Engineer: The target is an FCP1 homology domain-containing protein from the Burkholderia cepacia complex. Its site is a surface of helices and loops with a little strand, and the binder is a 66-residue minibinder.

Target sequence: MQPKLLFLDFDGVLHPCTAGTFIYTGRLQAFLRQHPVLRVVLSTSWRNDHAWNDLMALFAPDMRERFVGSTPQLNESLPAVRELEIRAWLRINRCEHVEWAALDDDATLFSPGCQHLVQCETIRGLRPAQLEQLAAKLHLNS

Starting binder: SPNNPELVKEMRKYFDNVESVTIDPKDGKAIYIKFIVSGETERFDSPEEAKLEAQKAYDEVIKALQ

Computed backbone of the complex, before any changes:
């Protein structure tokens, strides 16, 4: 079975705003355990200022192998920059035909109406509704 | 050809999801990279050309924004 990709933001997703608490990592990891086909690529700005091993320490040891990389950093002034960083990763890594979705709170970083975006509310972060949308977009539940 | 672990380490500097790298036995320079997520295997004329192709893919995304 071909893997599917989740592009993962942190702020406004794994914790409210920029809280740094990561209170929703357990919820994300439960979802990853439920869907072993998923691989995760980091799209968060945290990838720019933190070593890979420090970021992996946020996740359970058995889940770390599900994380397969991080998107390149493009010029922040570019329109839809997060989507462009994702698409660059897909092209470099020969994954343009792979099913993918992004978890992010900031729709301005994506093209208008981007079908790949599962948007979180910044002050609420990752809620069950976003996981349901993610499963639908990636065809994870038959 | 068997997997070359040193080339896997080298190619992982440019591609995030390298499963294996083998050297073409007839050429001795060309390599085959198998990617974990796509499952695809791609031939490059050399490790140097693979690095250039990764950079080119990045540059093409940037250029498409123009």
């Amino acid at each position: 079975m071909q893997p599917k990709l989740l592009f993962l933001d942190f702020d406004g997703v794994l914790h409210p705003c920029t809280a740094g608490t990561f209170i929703y990592t357990g919820r994300l990891q439960a979802f990853l355990r439920q869907h072993p086909v998923l691989r995760v690529v980091l799209s968060t700005s945290w990838r720019n200022d933190h070593a890979w091993n420090d970021l992996m320490a946020l996740f359970a040891p058995d889940m770390r192998e599900r994380f397969v990389g991080s998107t390149p950093q493009l010029n922040e002034s570019l329109p839809a920059v997060r989507e462009l960083e994702i698409r660059a990763w897909l092209r470099i890594n020969r994954c343009e035909h792979v099913e993918w979705a992004a978890l992010d709170d900031d729709a301005t970083l994506f093209s208008p109406g981007c079908q790949h975006l599962v948007q979180c509310e910044t002050i609420r972060g990752l809620r069950p509704a976003q996981l349901e949308q993610l499963a639908a977009k990636l065809h994870l539940n038959s | 050809s068997p997997n070359n672990p040193e080339l896997v380490k080298e190619m992982r500097k440019y591609f995030d999801n390298v499963e294996s790298v083998t050297i073409d036995p007839k050429d001795g320079k060309a390599i085959y990279i198998k990617f974990i997520v796509s499952g695809e295997t791609e031939r490059f004329d050399s490790p140097e050309e693979a690095k250039l192709e990764a950079q080119k893919a990045y540059d093409e995304v940037i250029k498409a924004l123009q």

How do they meet?

Analyst: Every structure and binding effect here is a computer prediction, with nothing measured. The binder's second helix lies against target P72, L74, L84, R87, A88, R91 and I92. From the binder's loops, D16 hydrogen-bonds to target S70, W89 and N93, while V37 nestles among target L5, V68, C95 and V98. The binder's strands meet target R94.

Engineer: Each mutant is built on the best binder so far, the incumbent, and compared with it. What does Y58E do?

Analyst: Y58, in the binder's second helix, rests on target P72 and L74. The mutant is predicted to bind better and becomes the incumbent. Glutamate keeps those contacts, so the ring seems dispensable. Elsewhere, binder E53 gains a salt bridge to target R94 and binder I62 reaches target L78, though binder N17 loses its hydrogen bond to the target's N93 backbone. A smaller residue may let the helix settle better.

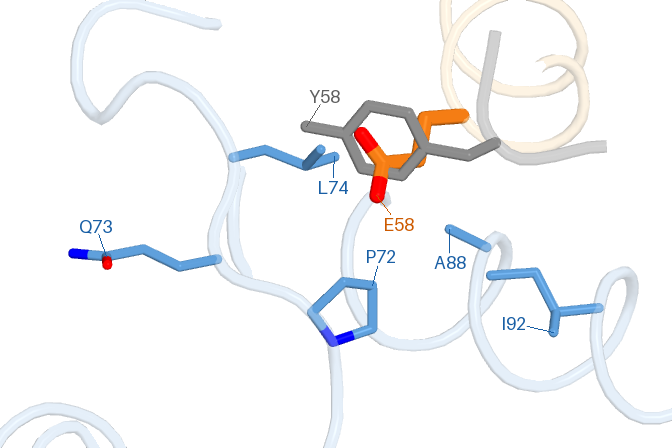
Y58E near target P72, L74 and I92, with the old side chain gray, the new one orange and target residues blue. Each close-up shows one of several predicted models, with close polar atoms joined by dashes; the discussion ignores those that don't recur across predictions.

Engineer: And V61I, further along that helix?

Analyst: V61 sits against target R87, A88 and R91. Predicted binding is about the same, so valine stays. Isoleucine keeps those neighbors and also reaches target L84, suggesting that its extra carbon fits but adds little.

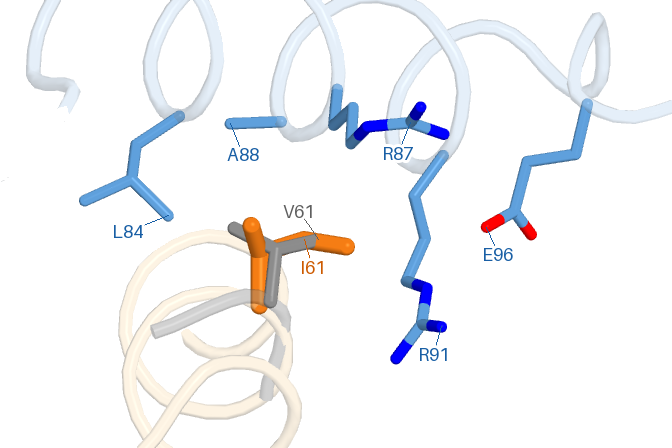
V61I beside target L84, R87, A88 and R91.

Engineer: What about the loop swap N17G?

Analyst: N17 leans on target N93 and hydrogen-bonds to it. The swap is computed to be favorable and is carried forward. Glycine only grazes target V68, so contacts don't explain the gain. Its backbone freedom may relax the loop that holds binder D16.

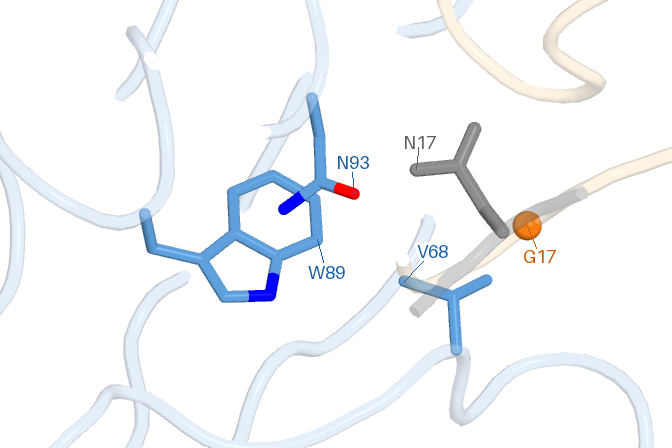
N17G with target V68, W89 and N93.

Engineer: How does its neighbor respond to D16E?

Analyst: D16 touches target G69 and W89 and hydrogen-bonds to W89 and the S70 backbone, while its own backbone bonds to target N93. This mutant is predicted to bind far worse, so aspartate remains. Glutamate loses the S70 bond and the packing against W89. Since the charge is unchanged, the added length probably misplaces the carboxylate.

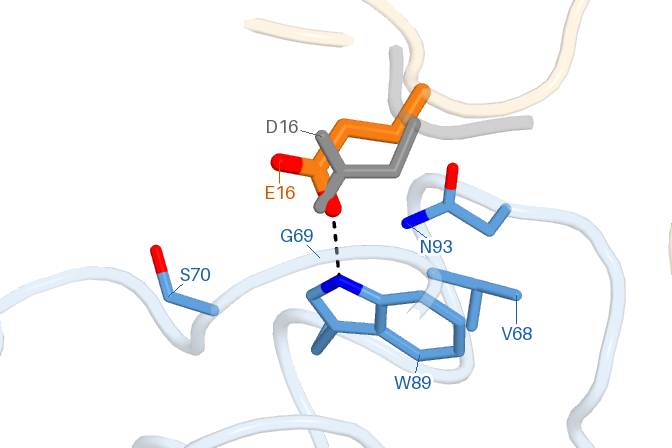
D16E among target G69, S70, W89 and N93.

Engineer: What happens with E42Q, in the third strand?

Analyst: E42 lies against target R94 and forms a salt bridge with it. The swap is computed to be neutral and is not adopted. Glutamine keeps the packing without the charge pairing, while binder F35 picks up target N93 and binder S38 meets R94. Those contacts may compensate, or the bridge may be worth little.

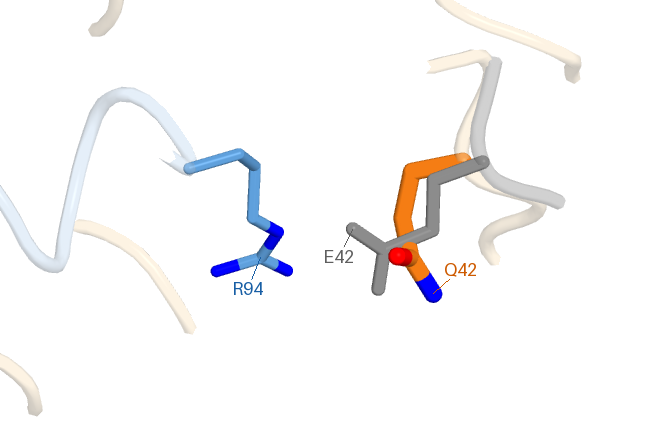
E42Q next to target R94.

Engineer: And L65A, near the end of the second helix?

Analyst: L65 rests against target L84. By the model, the mutant is more likely to bind, and it takes over as incumbent. Alanine hardly reaches L84, while binder F35 gains contact with target N93. The reason is unclear, though less bulk may ease the helix end into place.

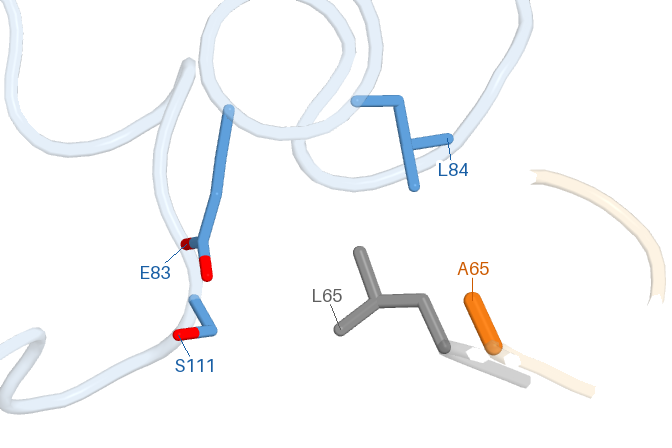
L65A near target E83, L84 and S111.

Engineer: How do V37N and V61L fare together?

Analyst: V37 touches target L5, V68 and C95, and V61 now meets target L84 as well as R87, A88 and R91. The pair is predicted to diminish binding sharply and is dropped. Asparagine gives up L5 and C95 and hydrogen-bonds to target R39, while leucine loses L84. Either loss of hydrophobic packing could matter, and this mutant cannot separate them.

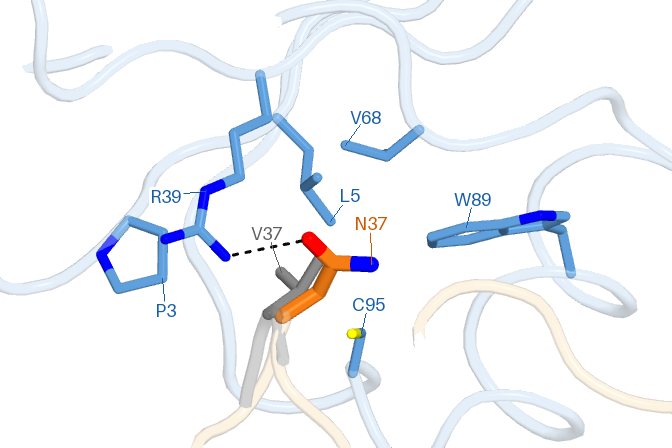
V37N among target L5, R39, V68 and C95.

Engineer: What does E40T change?

Analyst: E40, on the binder's third strand, only brushes target R94 and H97. Predicted binding hardly moves, and the incumbent stands. Threonine just skims R94, so this position looks peripheral.

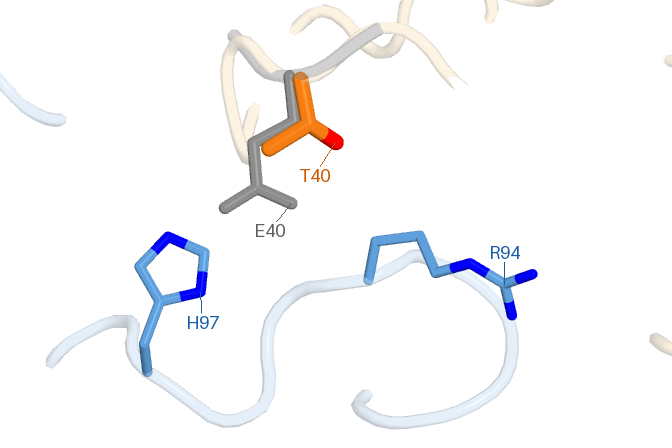
E40T near target R94 and H97.

Engineer: What about V37D?

Analyst: The loop valine sits among target L5, V68 and C95. The swap is computed to be strongly unfavorable, so valine stays. Aspartate forms a salt bridge with target R39 but abandons that packing. A charge is costly to pull away from water, and the bridge apparently cannot replace the hydrophobic fit.

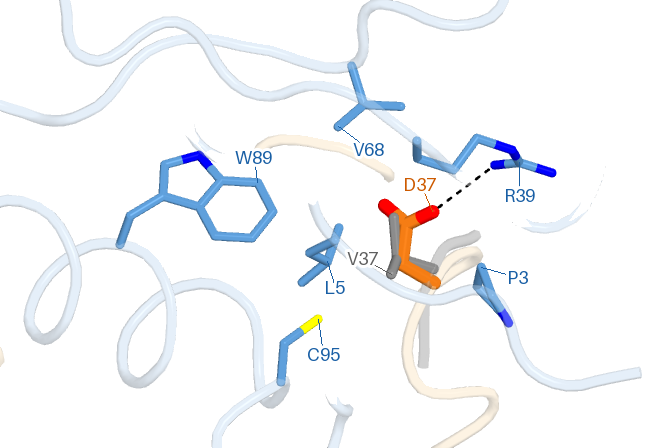
V37D with target L5, R39, V68 and C95.

Engineer: And I62K, on the second helix?

Analyst: I62 lies across target loop residues L74 and L78. The mutant is predicted to bind worse and is set aside. Lysine holds L74 but loses L78, and the bridge from binder E53 to target R94 disappears. These leucines probably prefer a branched hydrophobic partner to a flexible, charged one.

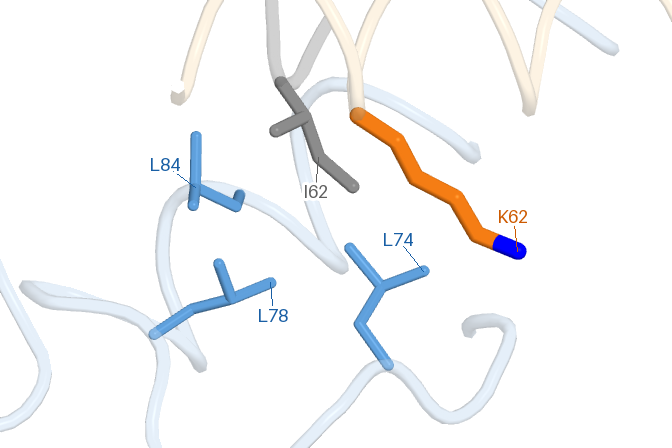
I62K beside target L74, L78 and L84.

Engineer: How does V61E come out?

Analyst: V61 contacts L84, R87, A88 and R91 on the target's helix. By the model, this mutant is far less likely to bind, and it is discarded. Glutamate bridges to R91, but loses L84 and comes close to the negative charge of target E96. Lost packing and repulsion plausibly outweigh the bridge.

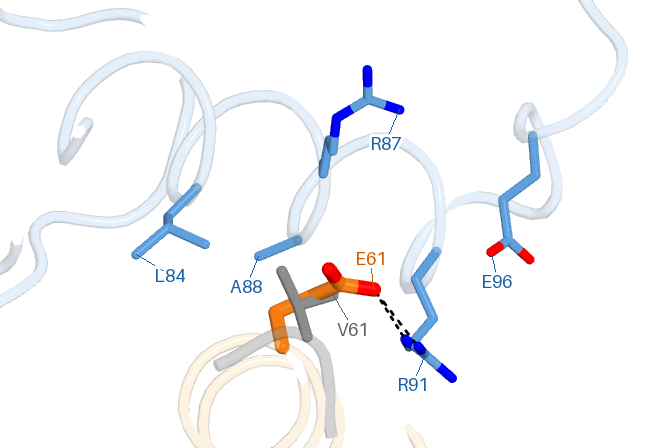
V61E among target L84, R87, R91 and E96.

Engineer: What about A57L with E58Y, which restores the tyrosine?

Analyst: In the second helix, A57 touches target R91 and I92, and E58 touches target P72 and L74. Together the swaps are computed to be highly unfavorable, and neither is kept. Both positions retain their partners, and tyrosine adds I92 and a hydrogen bond to the target's Q73 backbone. However, binder E60 no longer packs against R91, and binder V61 loses target L84. The combined bulk may shift the helix.

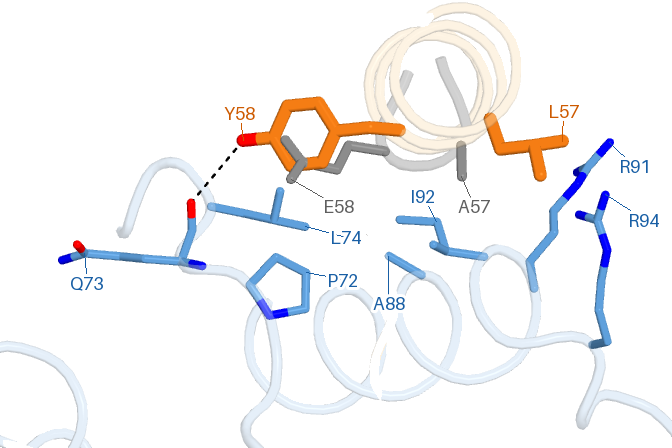
A57L and E58Y with target P72, Q73, L74, R91 and I92.

Engineer: And D45K with A65L?

Analyst: Binder loop residue D45 has no lasting contact with the target, and A65 only grazes target L84. The combination is predicted to diminish binding, so the incumbent holds. Lysine finds no steady partner, while leucine regains L84. The earlier gain from L65A makes leucine the likelier cause, though the charge reversal may contribute.

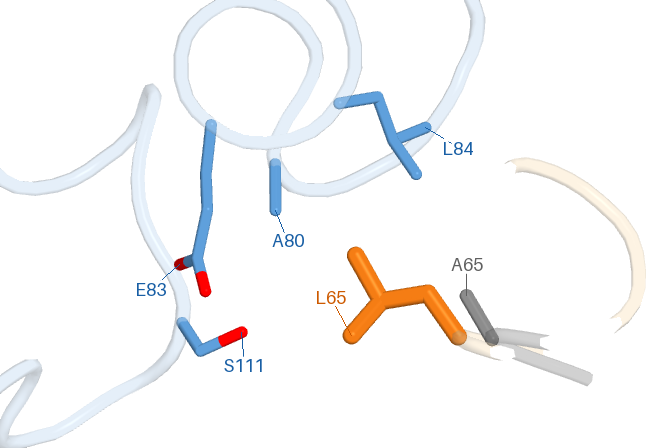
A65L near target A80, E83, L84 and S111.

Engineer: What follows from D16L plus V37R?

Analyst: D16 supplies hydrogen bonds to target S70, W89 and N93, and V37 fits against target L5, V68 and C95. The mutant is predicted to bind much worse and is rejected. The model cannot place it reliably, so its contacts are unknown. Removing a polar anchor and putting charge into a hydrophobic patch could each be damaging.

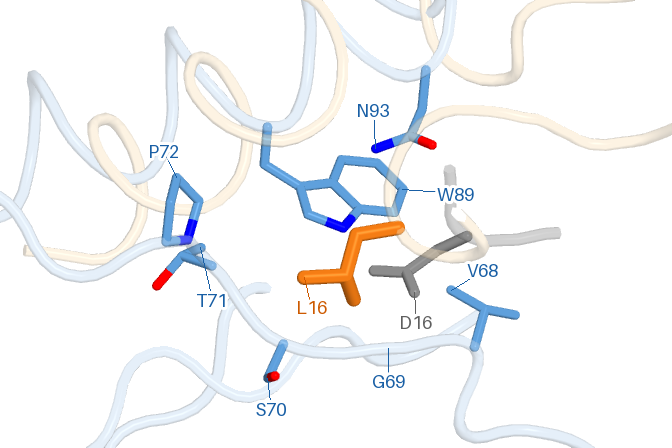
D16L, overlaid on the incumbent's pose, with target G69, S70, W89 and N93.

Engineer: How about V37W?

Analyst: Again the valine starts against target L5, V68 and C95. This mutant is less likely to bind, by the model, and valine remains. Tryptophan keeps V68 and C95, spreads onto target P3, W89 and N93, and bonds through its backbone to target Q2, but loses L5. Staying hydrophobic may explain why it costs less than aspartate, yet the ring seems too large to sit as valine does.

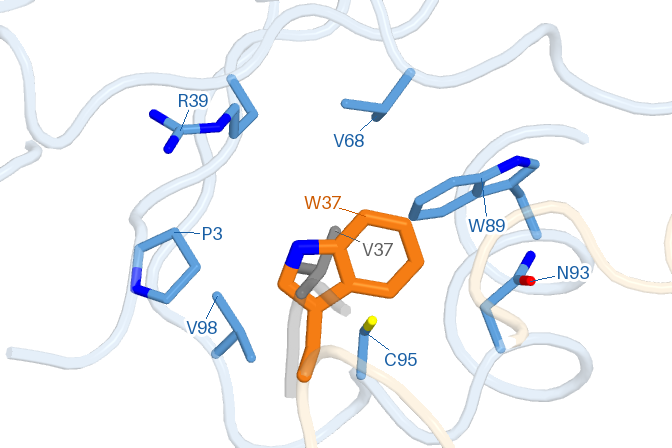
V37W among target P3, V68, W89, N93 and C95.

Engineer: What does V61L do alone?

Analyst: V61 is tucked against target L84, R87, A88 and R91. The swap is predicted to diminish binding greatly and is not kept. Leucine loses L84, and binder E60 loses its packing against R91. Since isoleucine is tolerated, shape probably matters more than size: valine and isoleucine branch next to the backbone, whereas leucine and glutamate do not. This swap could account for the earlier result with V37N, whose own effect stays unknown.

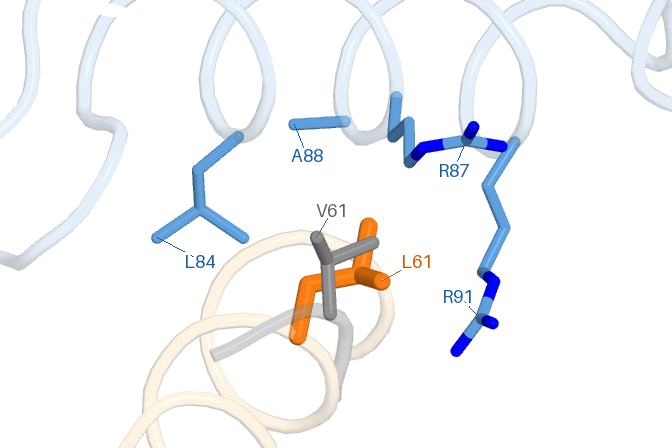
V61L against target L84, R87, A88 and R91.

Engineer: And A57L by itself?

Analyst: A57 faces target R91 and I92. The mutant is predicted to bind far worse, so alanine stays. Leucine touches the same residues, but its helix neighbors suffer: E53 loses its bridge to target R94, E58 leaves target P72, and E60 stops packing against R91. It probably wedges the surfaces apart, even without the tyrosine beside it.

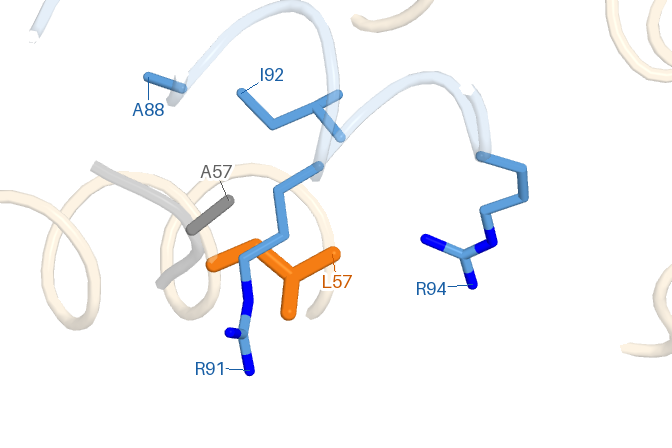
A57L beside target A88, R91, I92 and R94.

Engineer: What about E42Q with A64E?

Analyst: E42 has its salt bridge to target R94, while A64, on the binder's second helix, has no steady target partner. The pair is predicted to boost binding, and both swaps are kept. Glutamine still lies against R94, and E64 forms a salt bridge with target R91, although binder E60 loses its packing there. E42Q alone is neutral on an earlier incumbent, which points to the new bridge, but A64E is never tried separately.

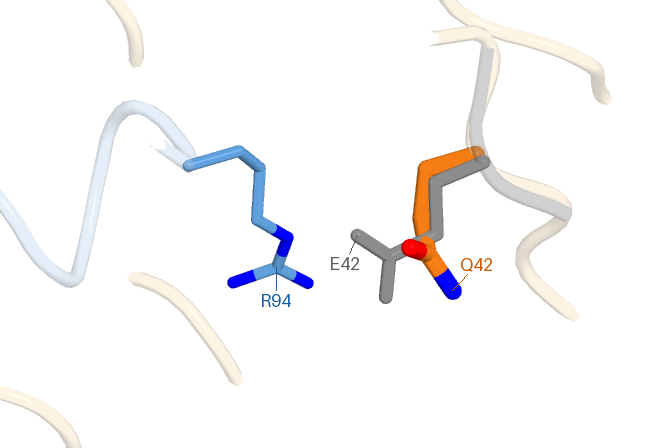
E42Q alongside target R94.

Engineer: Which design is best overall, and what does this target want?

Analyst: The best carries N17G, E42Q, Y58E, A64E and L65A. It is predicted to bind far better than the starting binder, with a confidently modelled interface.

Its sequence: SPNNPELVKEMRKYFDGVESVTIDPKDGKAIYIKFIVSGETQRFDSPEEAKLEAQKAEDEVIKEAQ

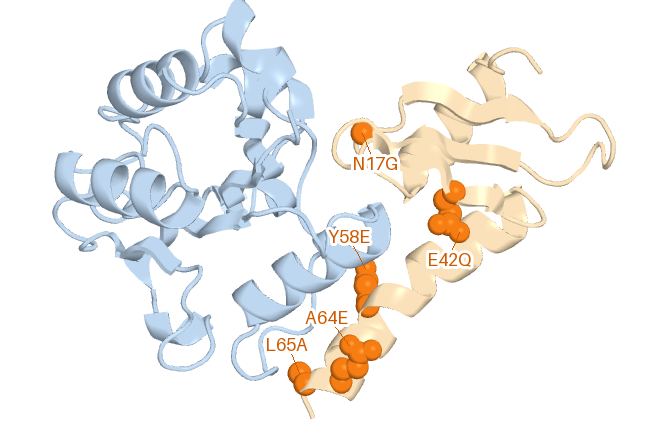
The whole final complex, with the target pale blue, the binder pale orange and side chains that differ from the start as orange spheres.

Analyst: The predictions favor closely fitted anchors in the binder's loops: a short aspartate at 16 to hydrogen-bond with target S70 and W89, glycine beside it, and a compact valine at 37 against target L5, V68 and C95. Along the second helix, they favor a small alanine at 57, valine or isoleucine at 61, and hydrophobic isoleucine at 62 for target L74 and L78. Glutamate is preferred to tyrosine at 58, and alanine to leucine at 65. Acidic residues at binder positions 53, 60 and 64 pair with target R94 and R91, while the charges at 40 and 42 appear optional.

They argue against lengthening the side chain at 16, placing charge at 37, 61 or 62, adding bulk at 37 or 57, and using leucine at 61. In these models, a new salt bridge accompanies a gain at the edge of the interface, but does not make up for lost hydrophobic packing within it.